Side-chain swaps in a nanobody against PqqD

The target is coenzyme PQQ synthesis protein D (PqqD) from Actinokineospora.

Target sequence: MSVSLRAEVSMATSALGAVLLDERTGKYWQLNRSGKQVLETLLAGGTLPDVVAAVTSVYRADPDTVAADAEDLVAHLLSSGLITR

Starting nanobody, numbered sequentially along its chain: QVQLQESGGGLVQAGGSLRLSCTASGRTFSSLVMGWFRQAPGKEREFVATVSRSGSSTDYADSVKGRFTISRDNAKNTVYLQMNSLKPEDTAVYYCAATKNPFLLNEPFFKYWGQGTQVTVSS

All structures and binding effects described here are computed, and none is measured.

The first step makes two swaps in the binder's CDR3 loop, L to M at position 104 and N to V at position 106. L104 rests against target W29 and L31, while N106 lies along target Y28, W29 and Q30, hydrogen bonding to their strand's backbone. If these swaps go ahead, the starting design is predicted to remain the better binder, so it stays the running best. The variant cannot be placed reliably on the target. Valine has no side-chain hydrogen bonds to offer, which may contribute.

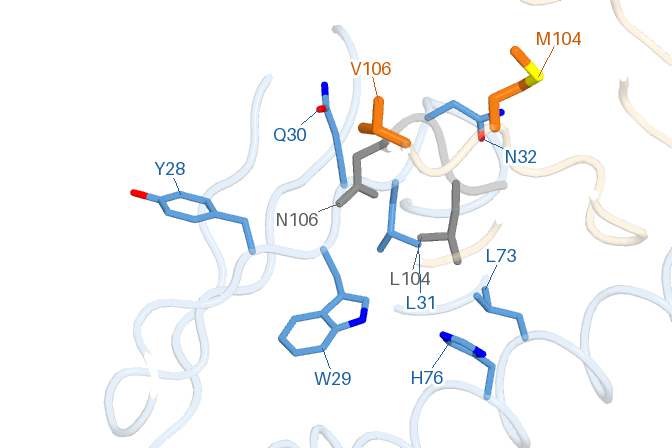
L to M at 104 and N to V at 106 near target Y28 to L31, with old side chains gray, new ones orange and target residues blue. Only one of the repeated predictions is pictured each time, with dashes for its possible hydrogen bonds; the text goes by what most predictions agree on, which may be fewer bonds.

The next step swaps S to T at position 54, in CDR2, and L to T at position 104. S54 has no lasting target contact, and L104 touches target W29 and L31. The pair presumably makes the binder superior to the running best, and both swaps are kept. T54 stays free and T104 only grazes the target. Binder L105 and F109 now reach target L31 and binder P108 meets target W29, though L105 leaves target L16. The neighbors may settle better, but neither swap can be credited alone.

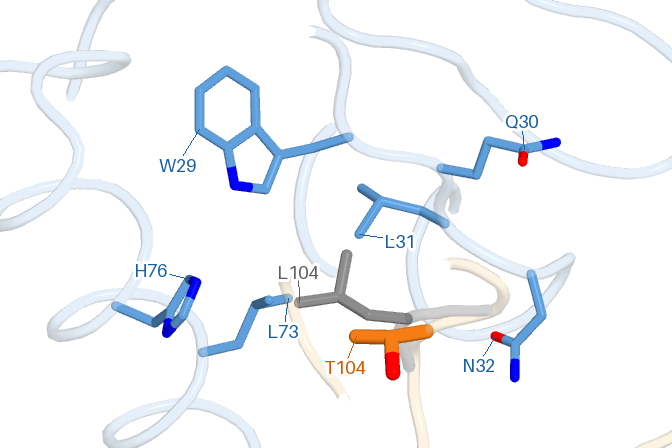
L to T at 104, among target W29, Q30, L31, N32 and L73.

Next comes N to K at position 101, where the CDR3 asparagine leans on target L73. This likely makes a much looser binder than the running best. No dependable complex emerges. A long, charged lysine may be hard to fit beside that helix leucine.

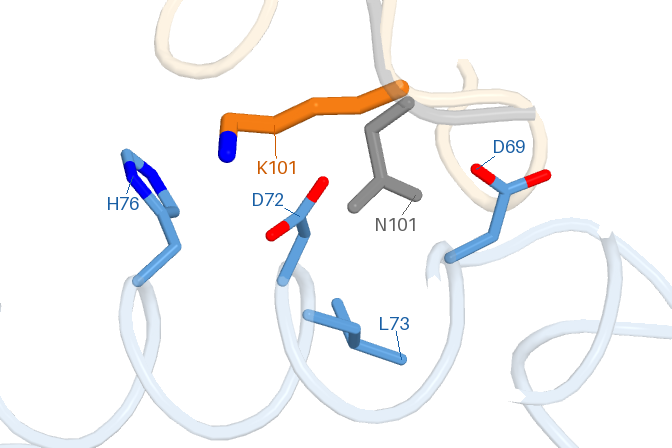
N to K at 101, beside target D69, D72, L73 and H76.

The following step pairs N to D at position 106 with P to R at position 108. N106 bonds to the backbone of target Y28 and Q30, and P108 touches target W29. With these swaps made, the running best is expected to stay the better binder. D106 holds on to target Q30 but loses Y28, whose backbone R108 now bonds to. Aspartate's side chain cannot donate a hydrogen bond as asparagine's does, a plausible cost.

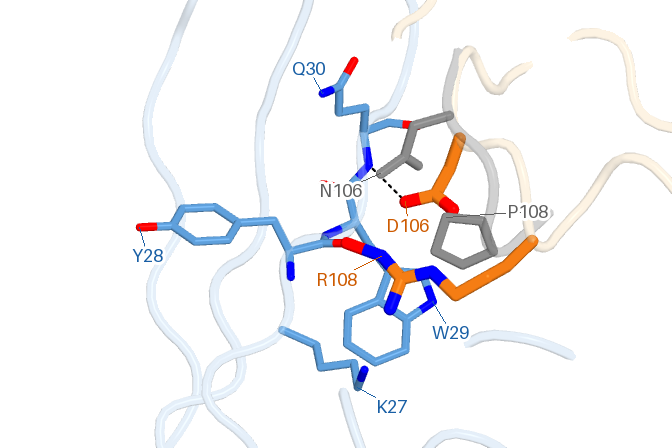
N to D at 106 and P to R at 108, along target K27 to Q30.

Now N to D at position 106 is tried alone, again replacing the amide that bonds to the target's strand. In predicted binding, it is far inferior to the running best, and its placement is uncertain. This isolates aspartate as harmful and suggests that arginine at 108 cushions the loss in the previous step.

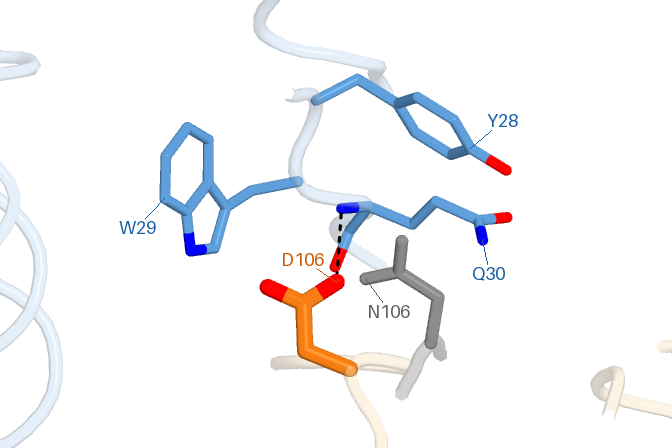
N to D at 106, facing target Y28, W29 and Q30.

Three swaps follow: N to S at position 101, T to V at position 104 and P to R at position 108. N101 touches target L73, T104 skims target Q30, L31, N32 and L73, and P108 sits against target W29. Together they likely make a much tighter binder, which becomes the running best. S101 has no steady partner, V104 makes only light contact, and R108 bonds to the backbone of target Y28. Elsewhere, binder framework residue F47 meets target L16, and binder T58 and D59 gain hydrogen bonds to target R33 and N32, respectively. The added polar contacts may explain the gain, though each swap's share is unknown.

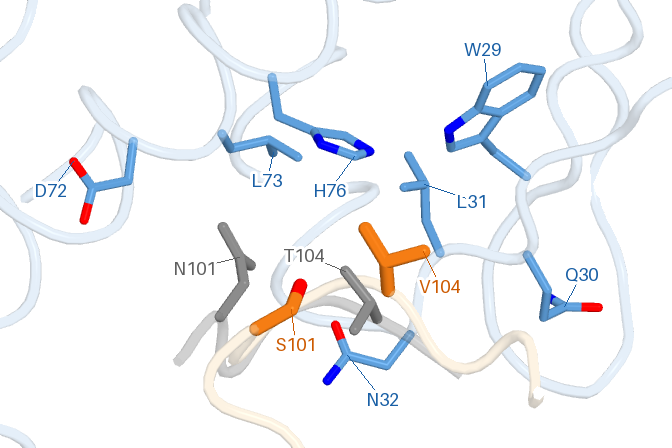
T to V at 104 and N to S at 101, near target W29, L31, L73 and H76.

The next swap is R to I at position 108, where arginine bonds to the backbone of target Y28. If it goes ahead, the running best is predicted to be the better binder by far. I108 finds no steady partner, and binder D59 loses its bond to target N32. The probable reason is that a hydrocarbon side chain cannot replace arginine's hydrogen bond.

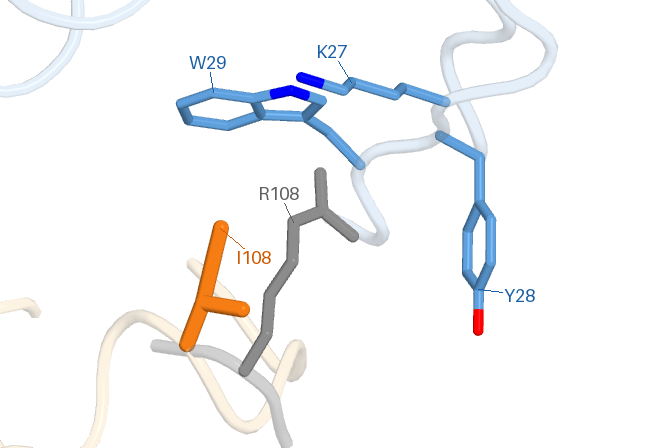
R to I at 108, beside target K27, Y28 and W29.

R to L at position 108 replaces the same link to target Y28. It presumably leaves the binder far inferior to the running best. L108 makes no lasting contact, binder F47 and L105 both leave target L16, and the bond to target N32 from binder D59 goes again. Moving the side chain's branch point apparently solves nothing.

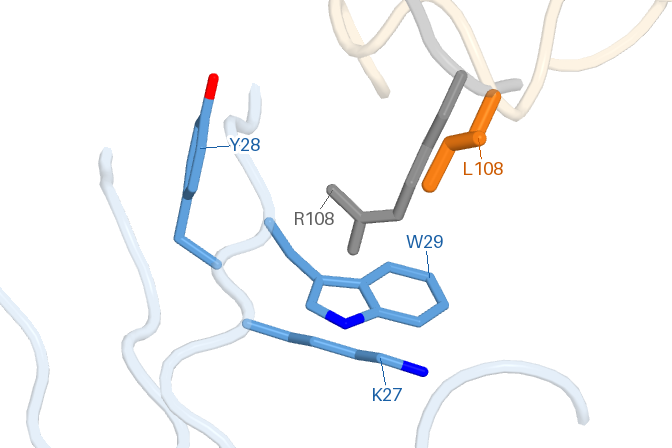
R to L at 108, beside target K27, Y28 and W29.

The next step swaps D to H at position 59, F to W at position 103 and F to H at position 109. D59 bonds to target N32 and forms a salt bridge with target R33. F103 nestles among target S34, G35, V38, D69 and L73, and F109 lies against target W29 and H76. The result is likely a much looser binder than the running best. With no trustworthy structure, a lost charge pair and crowding by tryptophan are only candidate explanations.

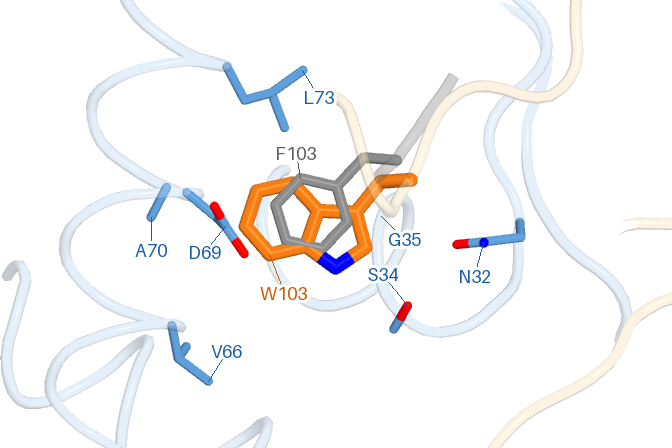
F to W at 103, among target N32, S34, G35, D69 and L73.

Another step combines F to Y at position 103, N to G at position 106 and F to L at position 109. F103 sits between the target's helices, N106 bonds to target Y28 and Q30, and F109 touches target W29 and H76. If these go ahead, the running best is expected to bind far better. Y103 and L109 keep their predecessors' partners, while G106 retains only a backbone bond to target Q30. Losing the amide may matter, but so may an awkwardly buried hydroxyl or the missing ring at 109.

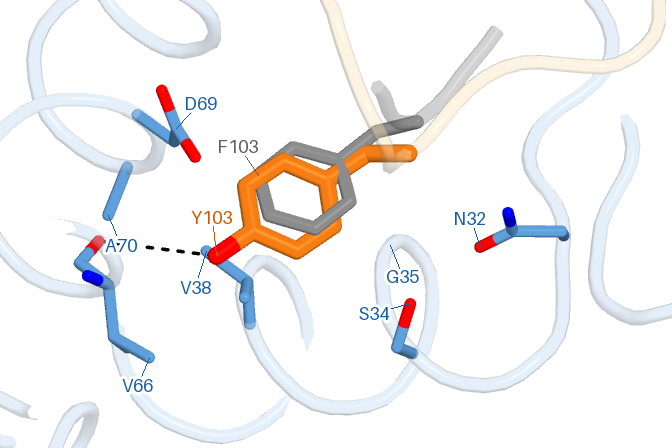
F to Y at 103, among target N32, S34, G35, V38 and D69.

Next are D to Y at position 59, P to Y at position 102 and L to H at position 105. D59 engages target N32 and R33, P102 contacts target N32 and D69, and L105 rests on target L16, Q30 and N32. In modelled binding, the variant is far inferior to the running best. It has no reliable placement, so the cause is unresolved, although it gives up a charge, a rigid proline and a nonpolar side chain at once.

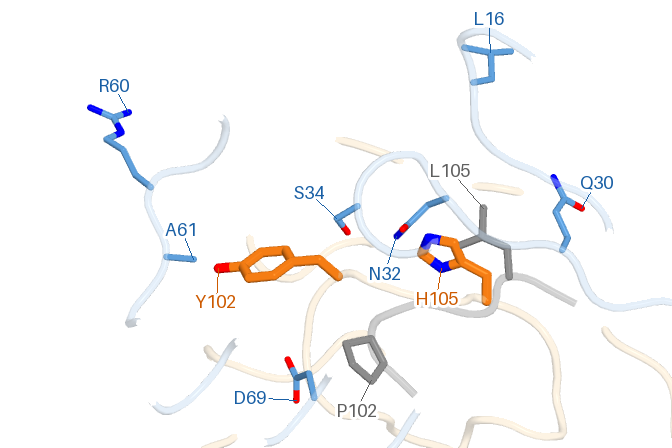
P to Y at 102 and L to H at 105, near target L16, Q30, N32 and D69.

R to Y at position 108 puts a ring in place of the arginine that bonds to target Y28. This likely makes a much looser binder than the running best. Y108 holds no steady contact, and binder F47 and L105 lose target L16. Tyrosine can donate a hydrogen bond, so arginine's flexible reach or charge may matter too.

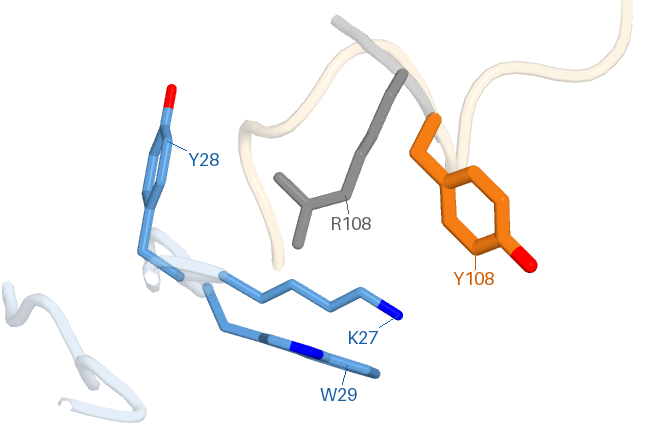
R to Y at 108, beside target K27, Y28 and W29.

The following step swaps S to A at position 57, L to K at position 105 and R to L at position 108. S57 brushes target Y59, L105 touches target L16, Q30 and N32, and R108 bonds to target Y28. With these in place, the running best is predicted to remain much the better binder. A57 loses its contact, K105 bonds to the backbone of target L16, and L108 lies against target K27 and W29. The new contacts apparently fail to compensate, and leucine at 108 is already costly alone.

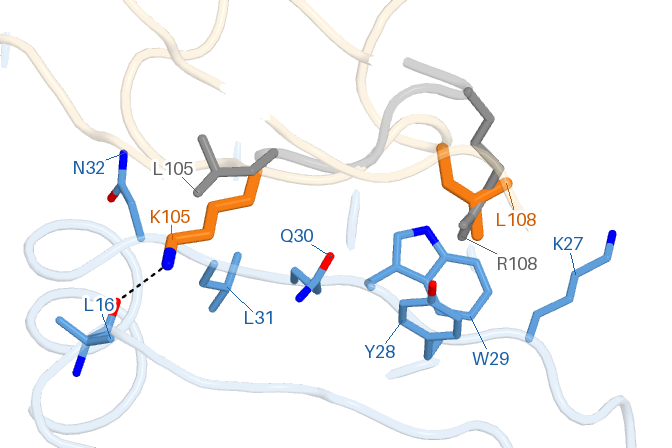
L to K at 105 and R to L at 108, near target L16 and K27 to N32.

Then come L to W at position 105, which touches target L16, Q30 and N32, and R to K at position 108, which bonds to target Y28. They presumably make the binder far inferior to the running best. No convincing bound arrangement appears. Tryptophan may be too bulky, so this pair cannot show whether lysine substitutes for arginine.

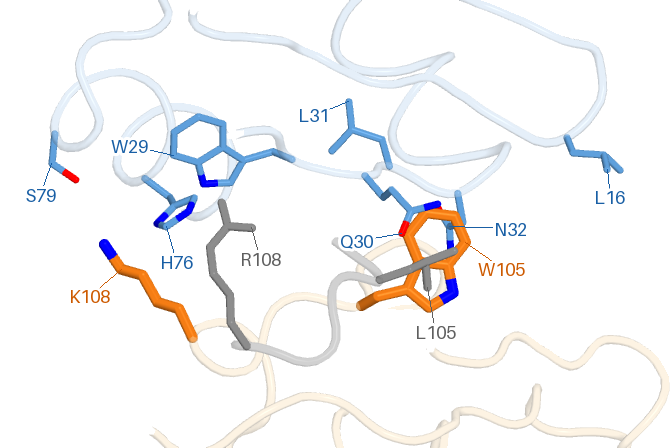
L to W at 105 and R to K at 108, near target L16, W29, Q30 and H76.

The next step swaps R to Y at position 53, D to Y at position 59 and N to Y at position 106. R53 and D59 form salt bridges with target D69 and R33, respectively, and N106 bonds to the target's strand. The variant likely binds much more loosely than the running best. Its position on the target is undetermined, but tyrosines would be expected to mimic those charges and the compact amide poorly.

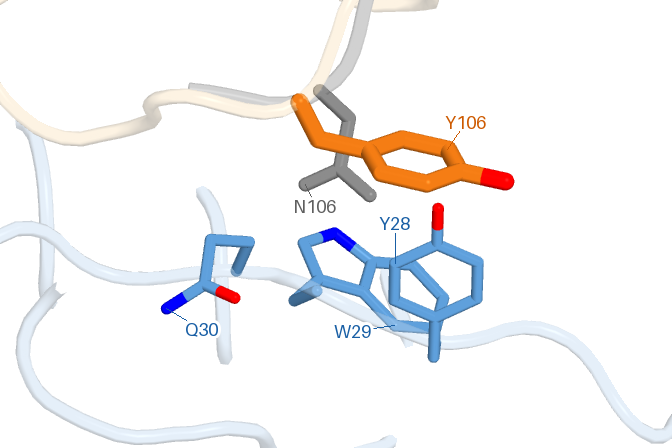
N to Y at 106, laid onto the earlier design's pose beside target Y28, W29 and Q30.

V to L at position 104 changes a residue that lightly touches target W29, Q30, L31, L73 and H76. If it goes ahead, the running best is predicted to be outperformed, so the swap is kept. L104, the starting residue, now sits firmly against target W29, L31 and L73, and binder R108 meets target K27 despite their like charges. Leucine's extra reach probably fills this nonpolar patch better than valine does.

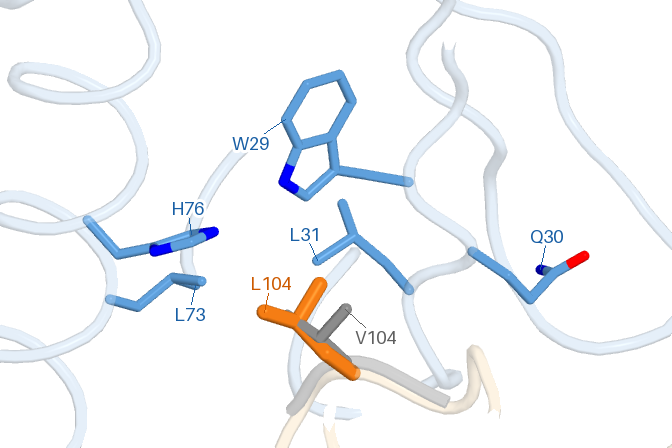
V to L at 104, among target W29, L31, L73 and H76.

R to G at position 108 removes the side chain that touches target K27 and bonds to target Y28. It presumably makes the binder inferior to the running best. G108 has no steady contact, and binder N106 no longer nestles against target Q30. Arginine's contacts seem to outweigh any repulsion from the nearby lysine.

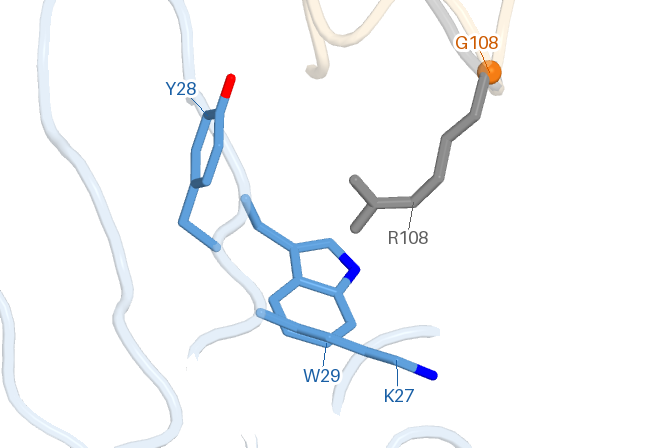
R to G at 108, beside target K27, Y28 and W29.

Another step pairs R to E at position 53 with P to N at position 102. R53 forms a salt bridge with target D69, which P102 also touches while its backbone bonds to target N32. The pair likely gives a looser binder than the running best. N102 keeps those contacts and adds a hydrogen bond to target D69, but E53 puts a negative charge beside that aspartate. Turning attraction into repulsion probably costs more than the new bond returns.

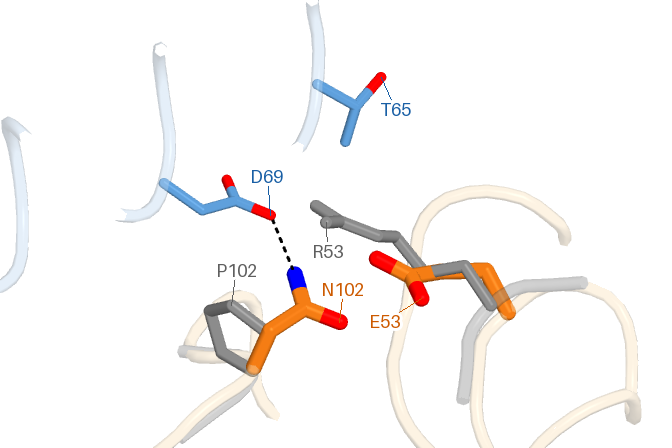
P to N at 102 and R to E at 53, near target T65 and D69.

The overall best design carries S to T at position 54, N to S at position 101 and P to R at position 108, with leucine back at 104. It is predicted to bind far better than the starting nanobody, and its interface is modelled with confidence.

Final sequence: QVQLQESGGGLVQAGGSLRLSCTASGRTFSSLVMGWFRQAPGKEREFVATVSRTGSSTDYADSVKGRFTISRDNAKNTVYLQMNSLKPEDTAVYYCAATKSPFLLNERFFKYWGQGTQVTVSS

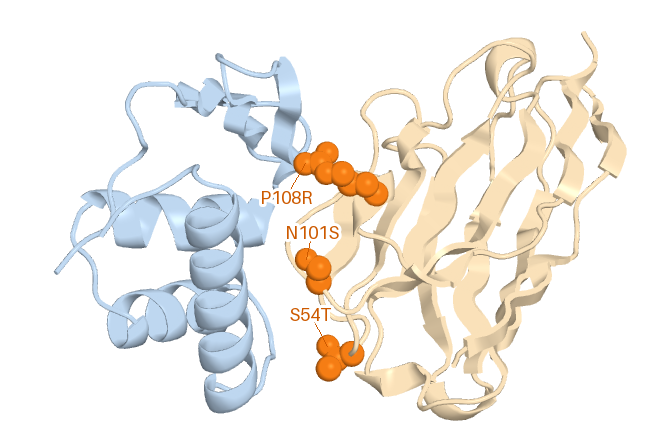
The final complex, with the target pale blue, the binder pale orange and side chains that differ from the start as orange spheres.

The predictions favor a binder whose CDR3 hydrogen bonds to the target's backbone from Y28 to N32. Single swaps give the clearest support to asparagine at binder position 106, where aspartate fares poorly, and arginine at 108, where isoleucine, leucine, tyrosine and glycine all lose the bond to target Y28.

They also favor nonpolar contacts around those bonds: binder F103 between the target's helices, L104 against target W29, L31 and L73, L105 against target L16, and F109 against target W29 and H76. In CDR2, they favor complementary charges, with binder R53 facing target D69 and binder D59 facing target R33. Leucine beats valine at 104 directly, whereas positions 53, 59, 102, 103, 105 and 109 change only in combinations, so their individual needs are less certain.

The predictions argue against lysine at binder position 101, against a negative charge beside target D69, and against combinations that put bulky rings in place of the existing contact residues.